# Shaping a nanobody against a bacterial JAB domain protein

A tyrosine sits beside a tryptophan on a surface loop of our target, a bacterial JAB domain-containing protein. Its ring offers a binder a flat face to pack against, and our starting nanobody gathers several side chains around it. All structures and binding outcomes here come from computer prediction rather than measurement.

Target sequence: MTNESTLFLRANGKKLKLSHAVILKMKEYRQDAYWKTEAGGILLGRHIIESKDIIVDSISTPLSGDKQTRFSFFRKAKRHQKLIDKVWHESNGTLNYLGEWHTHPESLPSPSNIDLRNWKRKLKQDKFYSDYLYFIIVGIQEIFVWEGCKSTYNINKLQKET

Starting nanobody: QVQLVESGGGLVQTGDSLRLSCAASGRTFSILLMGWFRQAPGKERELVAAIRWNRGFTYYADFAKGRFTISRDNAKNMLYLRMSSLKPEDTAVYYCAANTRPSNKPGEAAFDYWGQGTQVTVSS

Backbone model:
């Protein structure tokens, strides 16, 4: 039975939690069949004031129509910022943009050079409340998480806590 | 628009090897996935092998594993299928197919461009 959330250790000793619902949703998009193409979206969640932990509560996913693939549109800075602003407003400031996720067809994923360039660009360009952004790659066997620091532009892989 | 033209089919004997080729032309920059399918008389068309165009990851049907090799040459827009240890049950029309759009449709429904097919006949 795998009905549990997953915790990652951040460099500051606090936790990043992926809720069970988020993990199940990401696994739906795993590229575990030859016809499955790359998918992705944004990460949404909360900064816990007392513990300083971060909870990823939900994700956006691709829409069914190919003209409106949200992952493609989210790469444009203007549309990306509009979605961030919309989520902040609609949640009365309680649901935050935390970063992005996408899939890779390998079992144990690693970022491509294109992924790394895109992640650094987002750290430099996007305006957001947090000092960190999170980048998730969903492979066939594993889900890996990277933390980007907005002040230094350093990107580090987080260790899963089991 | 993408056009696909297969070649290399023919009549061979059990145990022989054969290489199929597929030339892609047109808007080939949009290709995400290519594959080979086959259809024997009276049977449904089935996947033989597929390859993700940019990353090179390959997939094989169980009957093809160990005998068939899919490969591509992105610079020449060529897809290949090397078939070895051919058997009479490999007799079929072989089709080249391409996917140019993100899709969550399973199997052959994911492919939006198809070649005309090339016959492979394996005599006993």
């Amino acid at each position: 039975m795998t009905n549990e959330s997953t915790l990652f250790l951040r460099a500051n000793g606090k936790k990043l939690k992926l809720s069970h619902a988020v993990i199940l949703k990401m696994k739906e998009y795993r590229q575990d069949a030859y016809w499955k193409t790359e998918a992705g979206g944004i990460l949404l969640g909360r900064h816990i004031i007392e513990s300083k932990d971060i909870i990823v509560d939900s994700i956006s996913t691709p829409l069914s129509g190919d003209k409106q693939t949200r992952f493609s549109f989210f790469r444009k800075a203007k549309r990306h910022q509009k979605l961030i602003d919309k989520v902040w407003h609609e949640s009365n400031g309680t649901l935050n943009y935390l970063g992005e996720w996408h899939t890779h067809p390998e079992s144990l994923p690693s970022p491509s050079n294109i992924d790394l360039r895109n992640w650094k660009r987002k750290l430099k360009q996007d305006k957001f409340y947090s000092d960190y952004l999170y980048f998730i790659i969903v492979g066939i066997q594993e889900i890996f998480v990277w933390e980007g620091c907005k002040s230094t532009y350093n990107i580090n892989k987080l260790q899963k806590e089991t | 628009q993408v056009q696909l033209v297969e070649s290399g089919g023919g009549l061979v004997q059990t145990g022989d090897s054969l290489r199929l080729s597929c030339a892609a032309s047109g808007r080939t920059f949009s290709i995400l996935l290519m594959g080979w399918f086959r259809q024997a008389p009276g049977k449904e068309r089935e996947l033989v092998a597929a390859i993700r165009w940019n990353r090179g990851f390959t997939y094989y049907a169980d009957f093809a594993k160990g005998r068939f090799t899919i490969s591509r040459d992105n610079a020449k827009n060529m897809l290949y299928l090397r078939m070895s240890s051919l058997k009479p049950e490999d007799t079929a029309v072989y089709y080249c197919a391409a996917n140019t759009r993100p899709s969550n449709k399973p199997g052959e429904a994911a492919f939006d461009y198809w070649g005309q097919g090339t016959q492979v006949t394996v005599s006993s």

Numbering is sequential along each chain, not by an antibody scheme. The tyrosine is the target's Tyr34, and its neighbor is Trp35. Each variant is built on, and compared with, the best design so far, called the template.

## What does S103M+G107R+F111V do?

Predicted affinity is much lower, and no reliable pose emerges. In the template's CDR3, Ser103 and Gly107 only graze the target, while Phe111 packs against its Tyr34. Shrinking that ring or enlarging the two small residues could each be responsible.

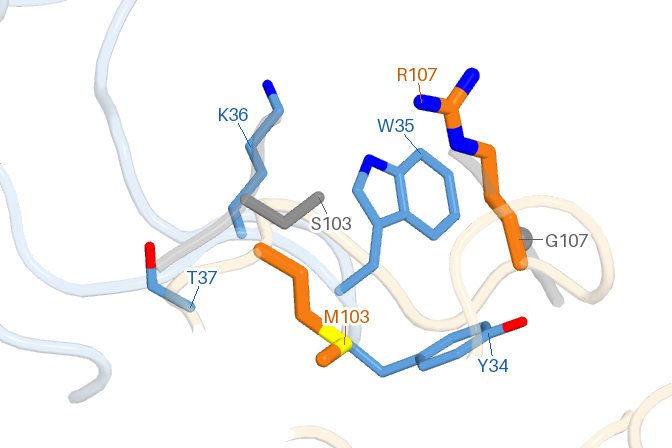
S103M and G107R laid onto the template's pose near target Tyr34, Trp35, Lys36 and Thr37, with old side chains gray, new ones orange and target residues blue. The close-ups each come from a single predicted structure, whose polar contacts are dashed; the text follows the consensus of the predictions, so the two can differ.

## How does L32I+Y59K+G107V fare?

This variant is predicted to bind far more weakly, with no dependable pose. The nanobody's Leu32 in CDR1 rests on target Thr37, and Tyr59 in CDR2 on Tyr34. Lysine may replace that ring poorly, though either valine or isoleucine could share the blame.

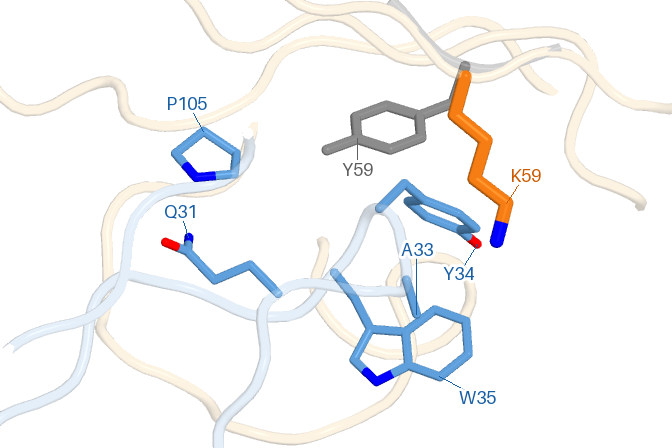
Y59K laid onto the template's pose near target Ala33, Tyr34 and Trp35.

## What about F111Y alone?

Predicted affinity is lower, and the pose becomes uncertain. The only addition is a hydroxyl on the ring that meets target Tyr34, suggesting little tolerance there for extra size or polarity.

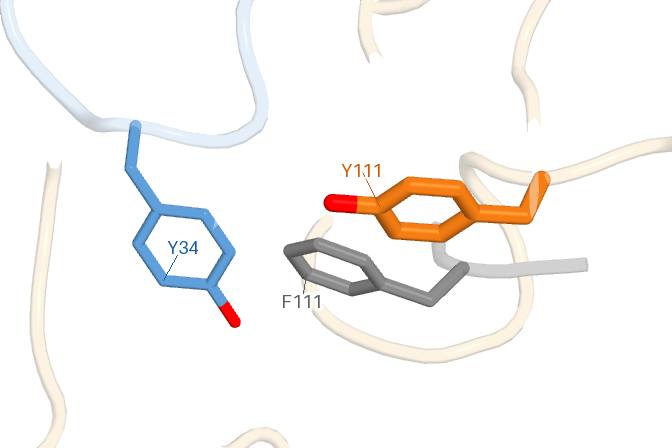
F111Y beside target Tyr34.

## What comes of L33R+Y59W+F111M?

Much weaker binding is predicted, without a convincing pose. All three original side chains pack on target Tyr34. Changing them together, and adding a charge, may disrupt its surroundings, but the mutations cannot be judged separately.

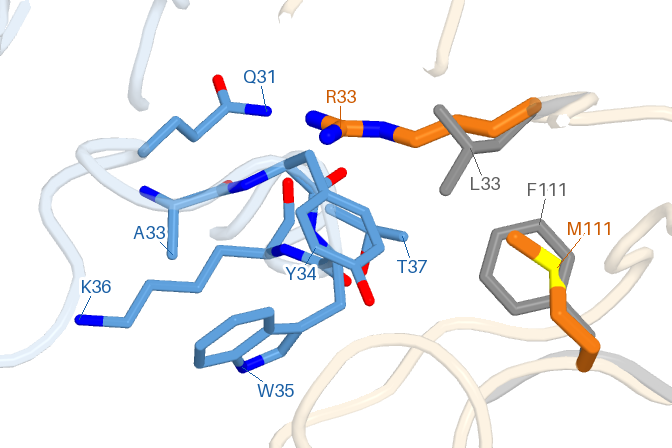
L33R and F111M laid onto the template's pose around target Tyr34 and Trp35.

## What does N99I change?

The variant is predicted to bind more tightly and becomes the template. Asn99 in CDR3 only brushed target Thr37, whereas isoleucine packs against Trp35, as the nanobody's Ala110 now does too. A nonpolar side chain probably suits the broad indole ring better than an amide.

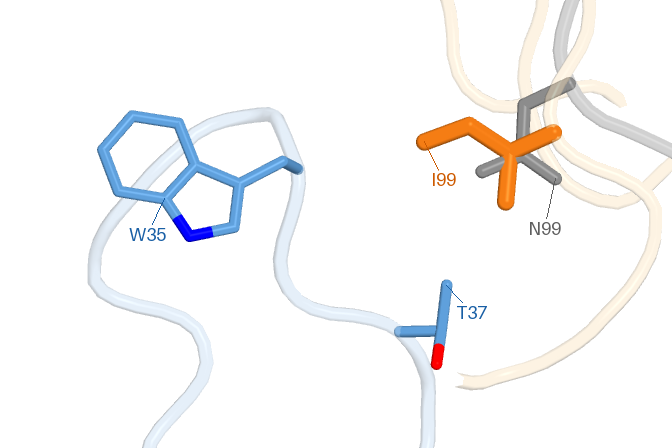
N99I with target Trp35 and Thr37.

## Where does L33F+R55P+Y59L lead?

Predicted affinity drops sharply, leaving no trustworthy pose. Arg55 in CDR2 hydrogen-bonds to target His104 and packs on it and Pro105. Proline cannot donate that bond and constrains the backbone. The other mutations, both near target Tyr34, may also contribute.

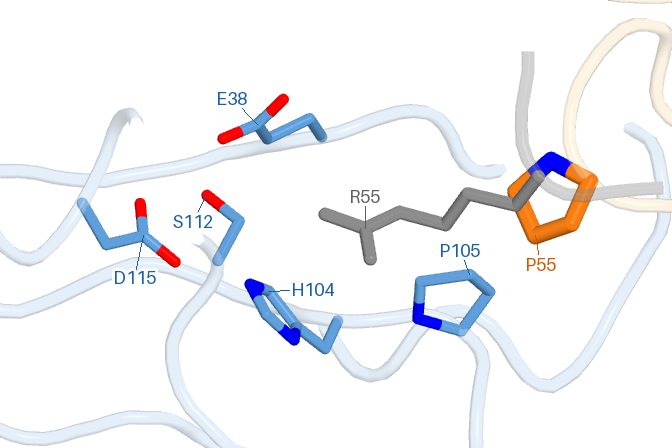
R55P near target Glu38, His104, Pro105 and Asp115.

## What happens with L32A+R52F+G107M?

Binding is predicted to be far weaker, and the pose is unresolved. Arg52 in CDR2 hydrogen-bonds to the target backbone at Ala33, Tyr34 and Lys36, so a bulky nonpolar ring may fit badly there. Alanine also shortens the side chain on Thr37, and methionine may crowd Gly107's spot.

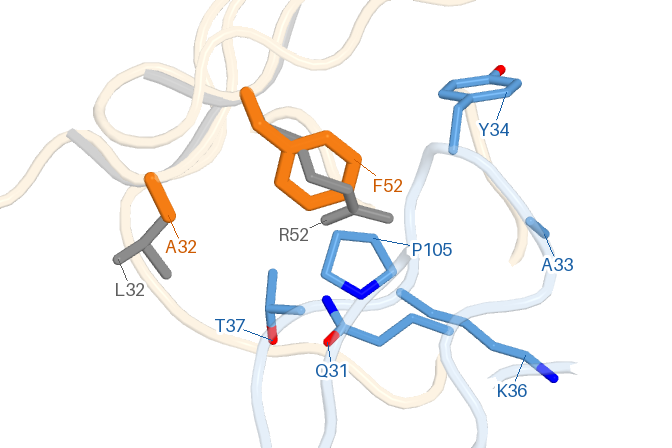
R52F and L32A laid onto the template's pose near target Ala33, Tyr34, Lys36 and Thr37.

## How does R55K+P102M+P106R compare?

Predicted affinity is higher, and all three mutations enter the template. Pro102 in CDR3 hardly reached the target, but methionine settles against its Tyr29, Ala39, Pro62 and Leu63. Lys55 keeps the packing on His104 and Pro105 without the hydrogen bond, and Arg106 takes over proline's contact with Trp35. Filling that largely nonpolar patch is the likeliest benefit, though it is not tested alone.

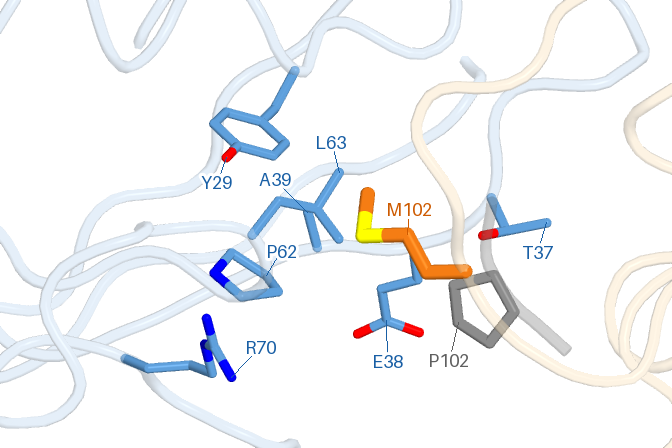
P102M among target Tyr29, Ala39, Pro62 and Leu63.

## What follows from R52E+I99P+F111I?

The variant is predicted to bind much more weakly and has no credible pose. Glutamate cannot donate Arg52's hydrogen bonds to the target backbone, while the other mutations alter the packing on Trp35 and Tyr34. Any of these could matter.

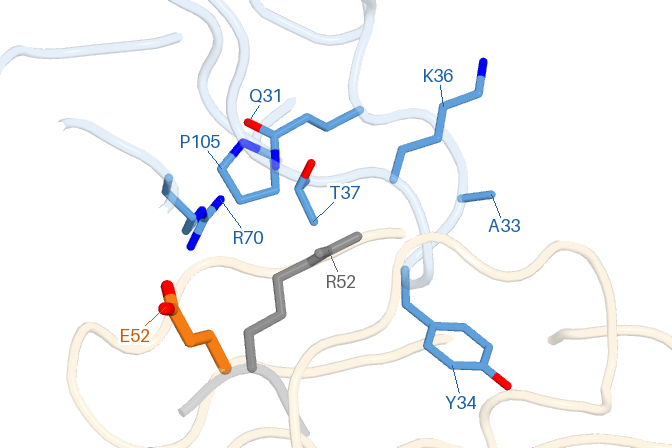
R52E near target Ala33, Lys36 and Pro105.

## What effect does S103D have?

Predicted affinity falls steeply. Ser103 lightly touches target Leu63, aspartate finds no consistent partner, and the nanobody's Lys55 loses Pro105. These small shifts hardly explain the drop, though a negative charge beside a nonpolar patch may be costly.

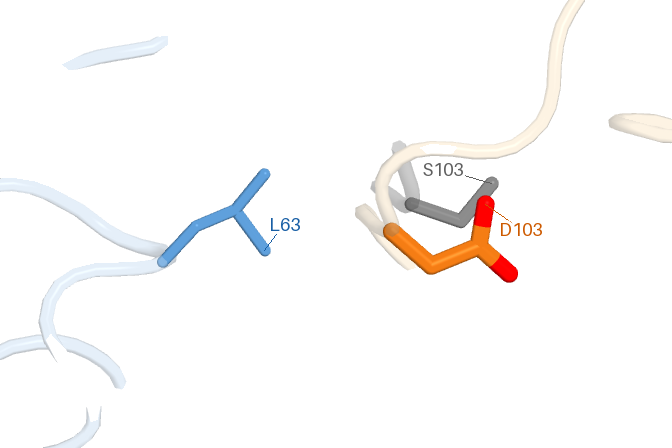
S103D near target Leu63.

## And A110D?

Far weaker binding is predicted, with no firm pose. Ala110 in CDR3 lies against target Trp35, where a larger, charged side chain would probably have to shed water without a compensating partner.

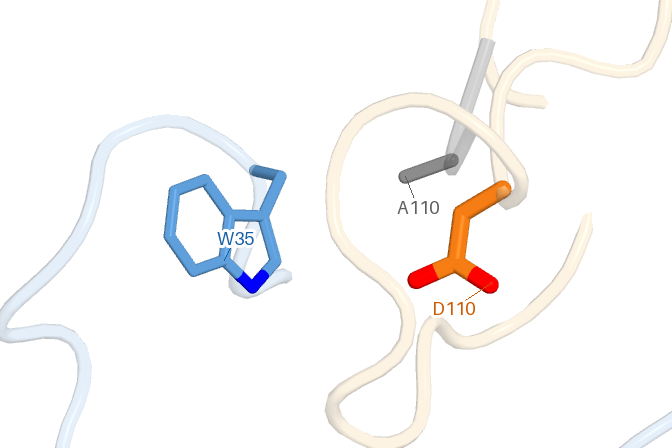
A110D beside target Trp35.

## What does Y59I do?

Predicted affinity is lower, although isoleucine still packs on target Tyr34. The nanobody's Leu32 gains Phe74, Leu33 gains Thr37, and Lys55 forms a salt bridge with Glu38. However, Lys55 loses Pro105 and Phe57 loses Glu106. A broad ring at position 59 may seat CDR2 better.

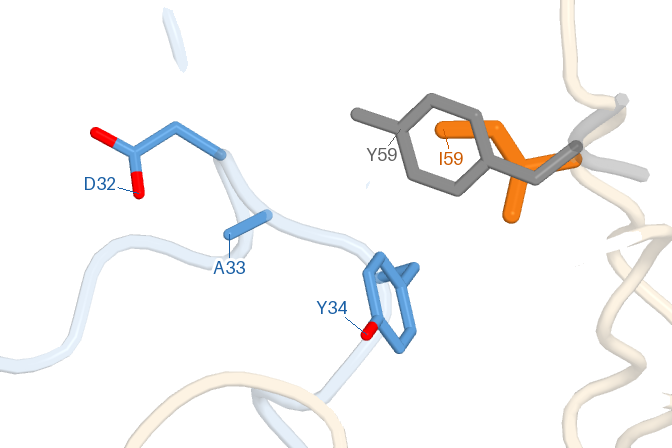
Y59I near target Asp32, Ala33 and Tyr34.

## How does R52T+Y59W+N104Q fare?

Tighter binding is predicted, making this the new template. Trp59 spans target Ala33, Tyr34 and Pro105, where tyrosine packed only on Tyr34. Thr52 gives up arginine's backbone hydrogen bonds and Pro105 contact, merely grazing Gln31, so those bonds appear dispensable in this setting. Gln104, like asparagine, just brushes Leu63.

Elsewhere, the nanobody's Leu33 gains Thr37, framework Phe37 replaces Ala50 against Tyr34, and Lys55 trades packing on Pro105 for Glu38. Tryptophan appeared earlier in a variant with much lower predicted affinity, so its value may depend on its neighbors, perhaps on room freed by threonine.

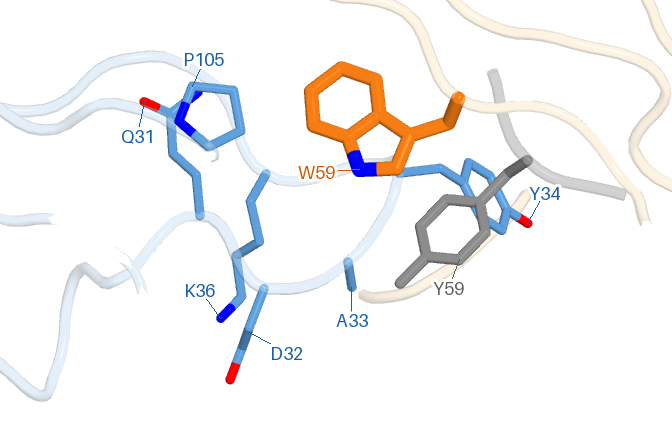
Y59W with target Ala33, Tyr34 and Pro105.

## What about L33F+F57S+R106F?

Predicted affinity is far lower, and no pose is well supported. Serine removes the CDR2 ring lying across target His104, Pro105 and Glu106. The new phenylalanines might also crowd Thr37 and Trp35, so the cause stays open.

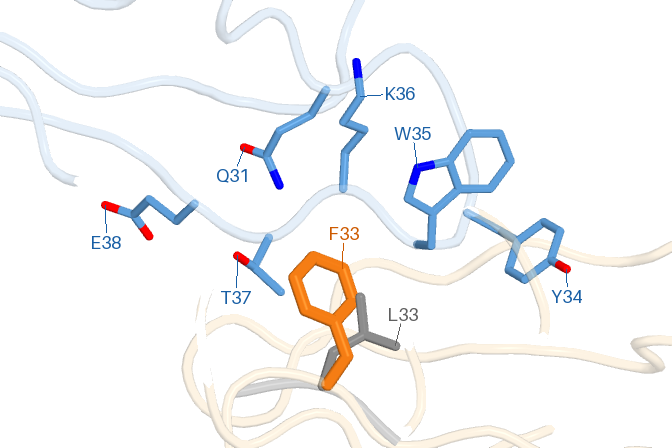
L33F laid onto the template's pose near target Tyr34, Trp35 and Thr37.

## What comes of K55R+F57Y+M102P?

This variant is predicted to bind more weakly. The template's Lys55 forms salt bridges with target Glu38 and Asp115 and hydrogen bonds with His102 and His104. Arginine keeps these but loses packing on Ser112. Tyr57 holds Pro105 and hydrogen-bonds to Glu106, but leaves His104.

Pro102 retains only Pro62 from methionine's patch. That loss plausibly dominates, even as the nanobody's Leu33 gains Trp35 and Ala50 regains Tyr34.

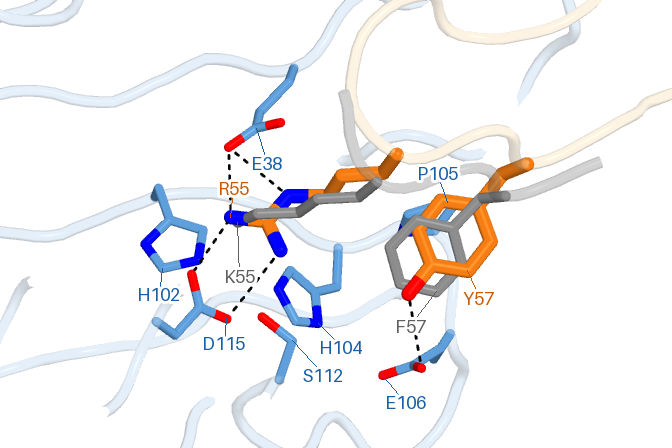
K55R and F57Y near target Glu38, His102, His104, Glu106 and Asp115.

## What does R106D change?

Predicted affinity is essentially unchanged, so the template keeps arginine. Aspartate also packs on target Trp35 and adds a hydrogen bond to it. The nanobody's Ala50 gains Tyr34, while Met102 loses Thr37. Charge seems to matter little at position 106.

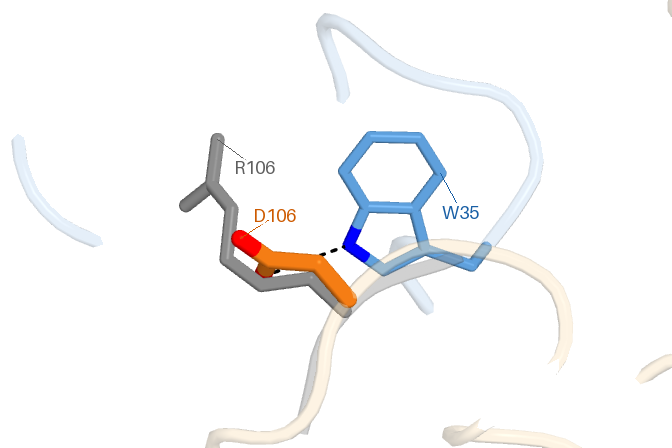
R106D beside target Trp35.

## What this target wants

The best design carries R52T+R55K+Y59W+N99I+P102M+N104Q+P106R. Its predicted affinity is far higher than the starting nanobody's, and its interface is modelled with confidence.

Final nanobody: QVQLVESGGGLVQTGDSLRLSCAASGRTFSILLMGWFRQAPGKERELVAAITWNKGFTWYADFAKGRFTISRDNAKNMLYLRMSSLKPEDTAVYYCAAITRMSQKRGEAAFDYWGQGTQVTVSS

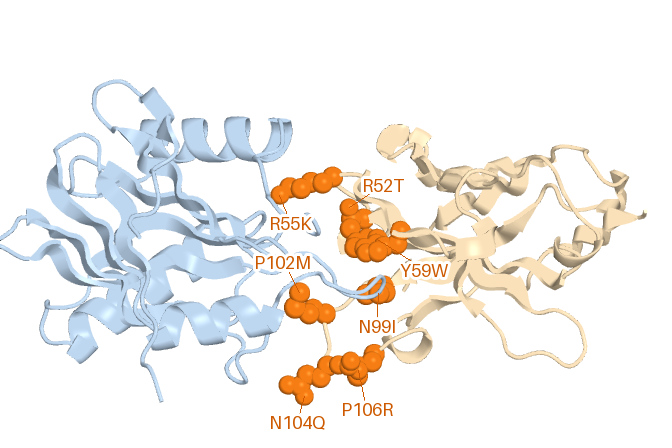
The final complex, with the target pale blue, the nanobody pale orange and mutated side chains as orange spheres.

The predictions favor nonpolar packing around the target's aromatic pair. The nanobody's Phe37, Leu47, Trp59 and Phe111 surround Tyr34, which also hydrogen-bonds with the backbone of Glu108. Ile99, a small Ala110 and the more permissive position 106 cover Trp35, while Leu32 and Leu33 rest on Thr37.

Two further sites appear to reward specific chemistry. Target Tyr29, Ala39, Pro62 and Leu63 suit a long nonpolar side chain such as Met102. Target Glu38, Asp115 and the nearby histidines suit a positive charge at position 55, with Phe57's ring alongside on Pro105.

The predictions argue against aspartate at nanobody positions 103 and 110, tyrosine at 111 and isoleucine at 59. Every variant that replaces Leu32, Leu33 or Gly107 also fares badly, though only ever in combination with other mutations.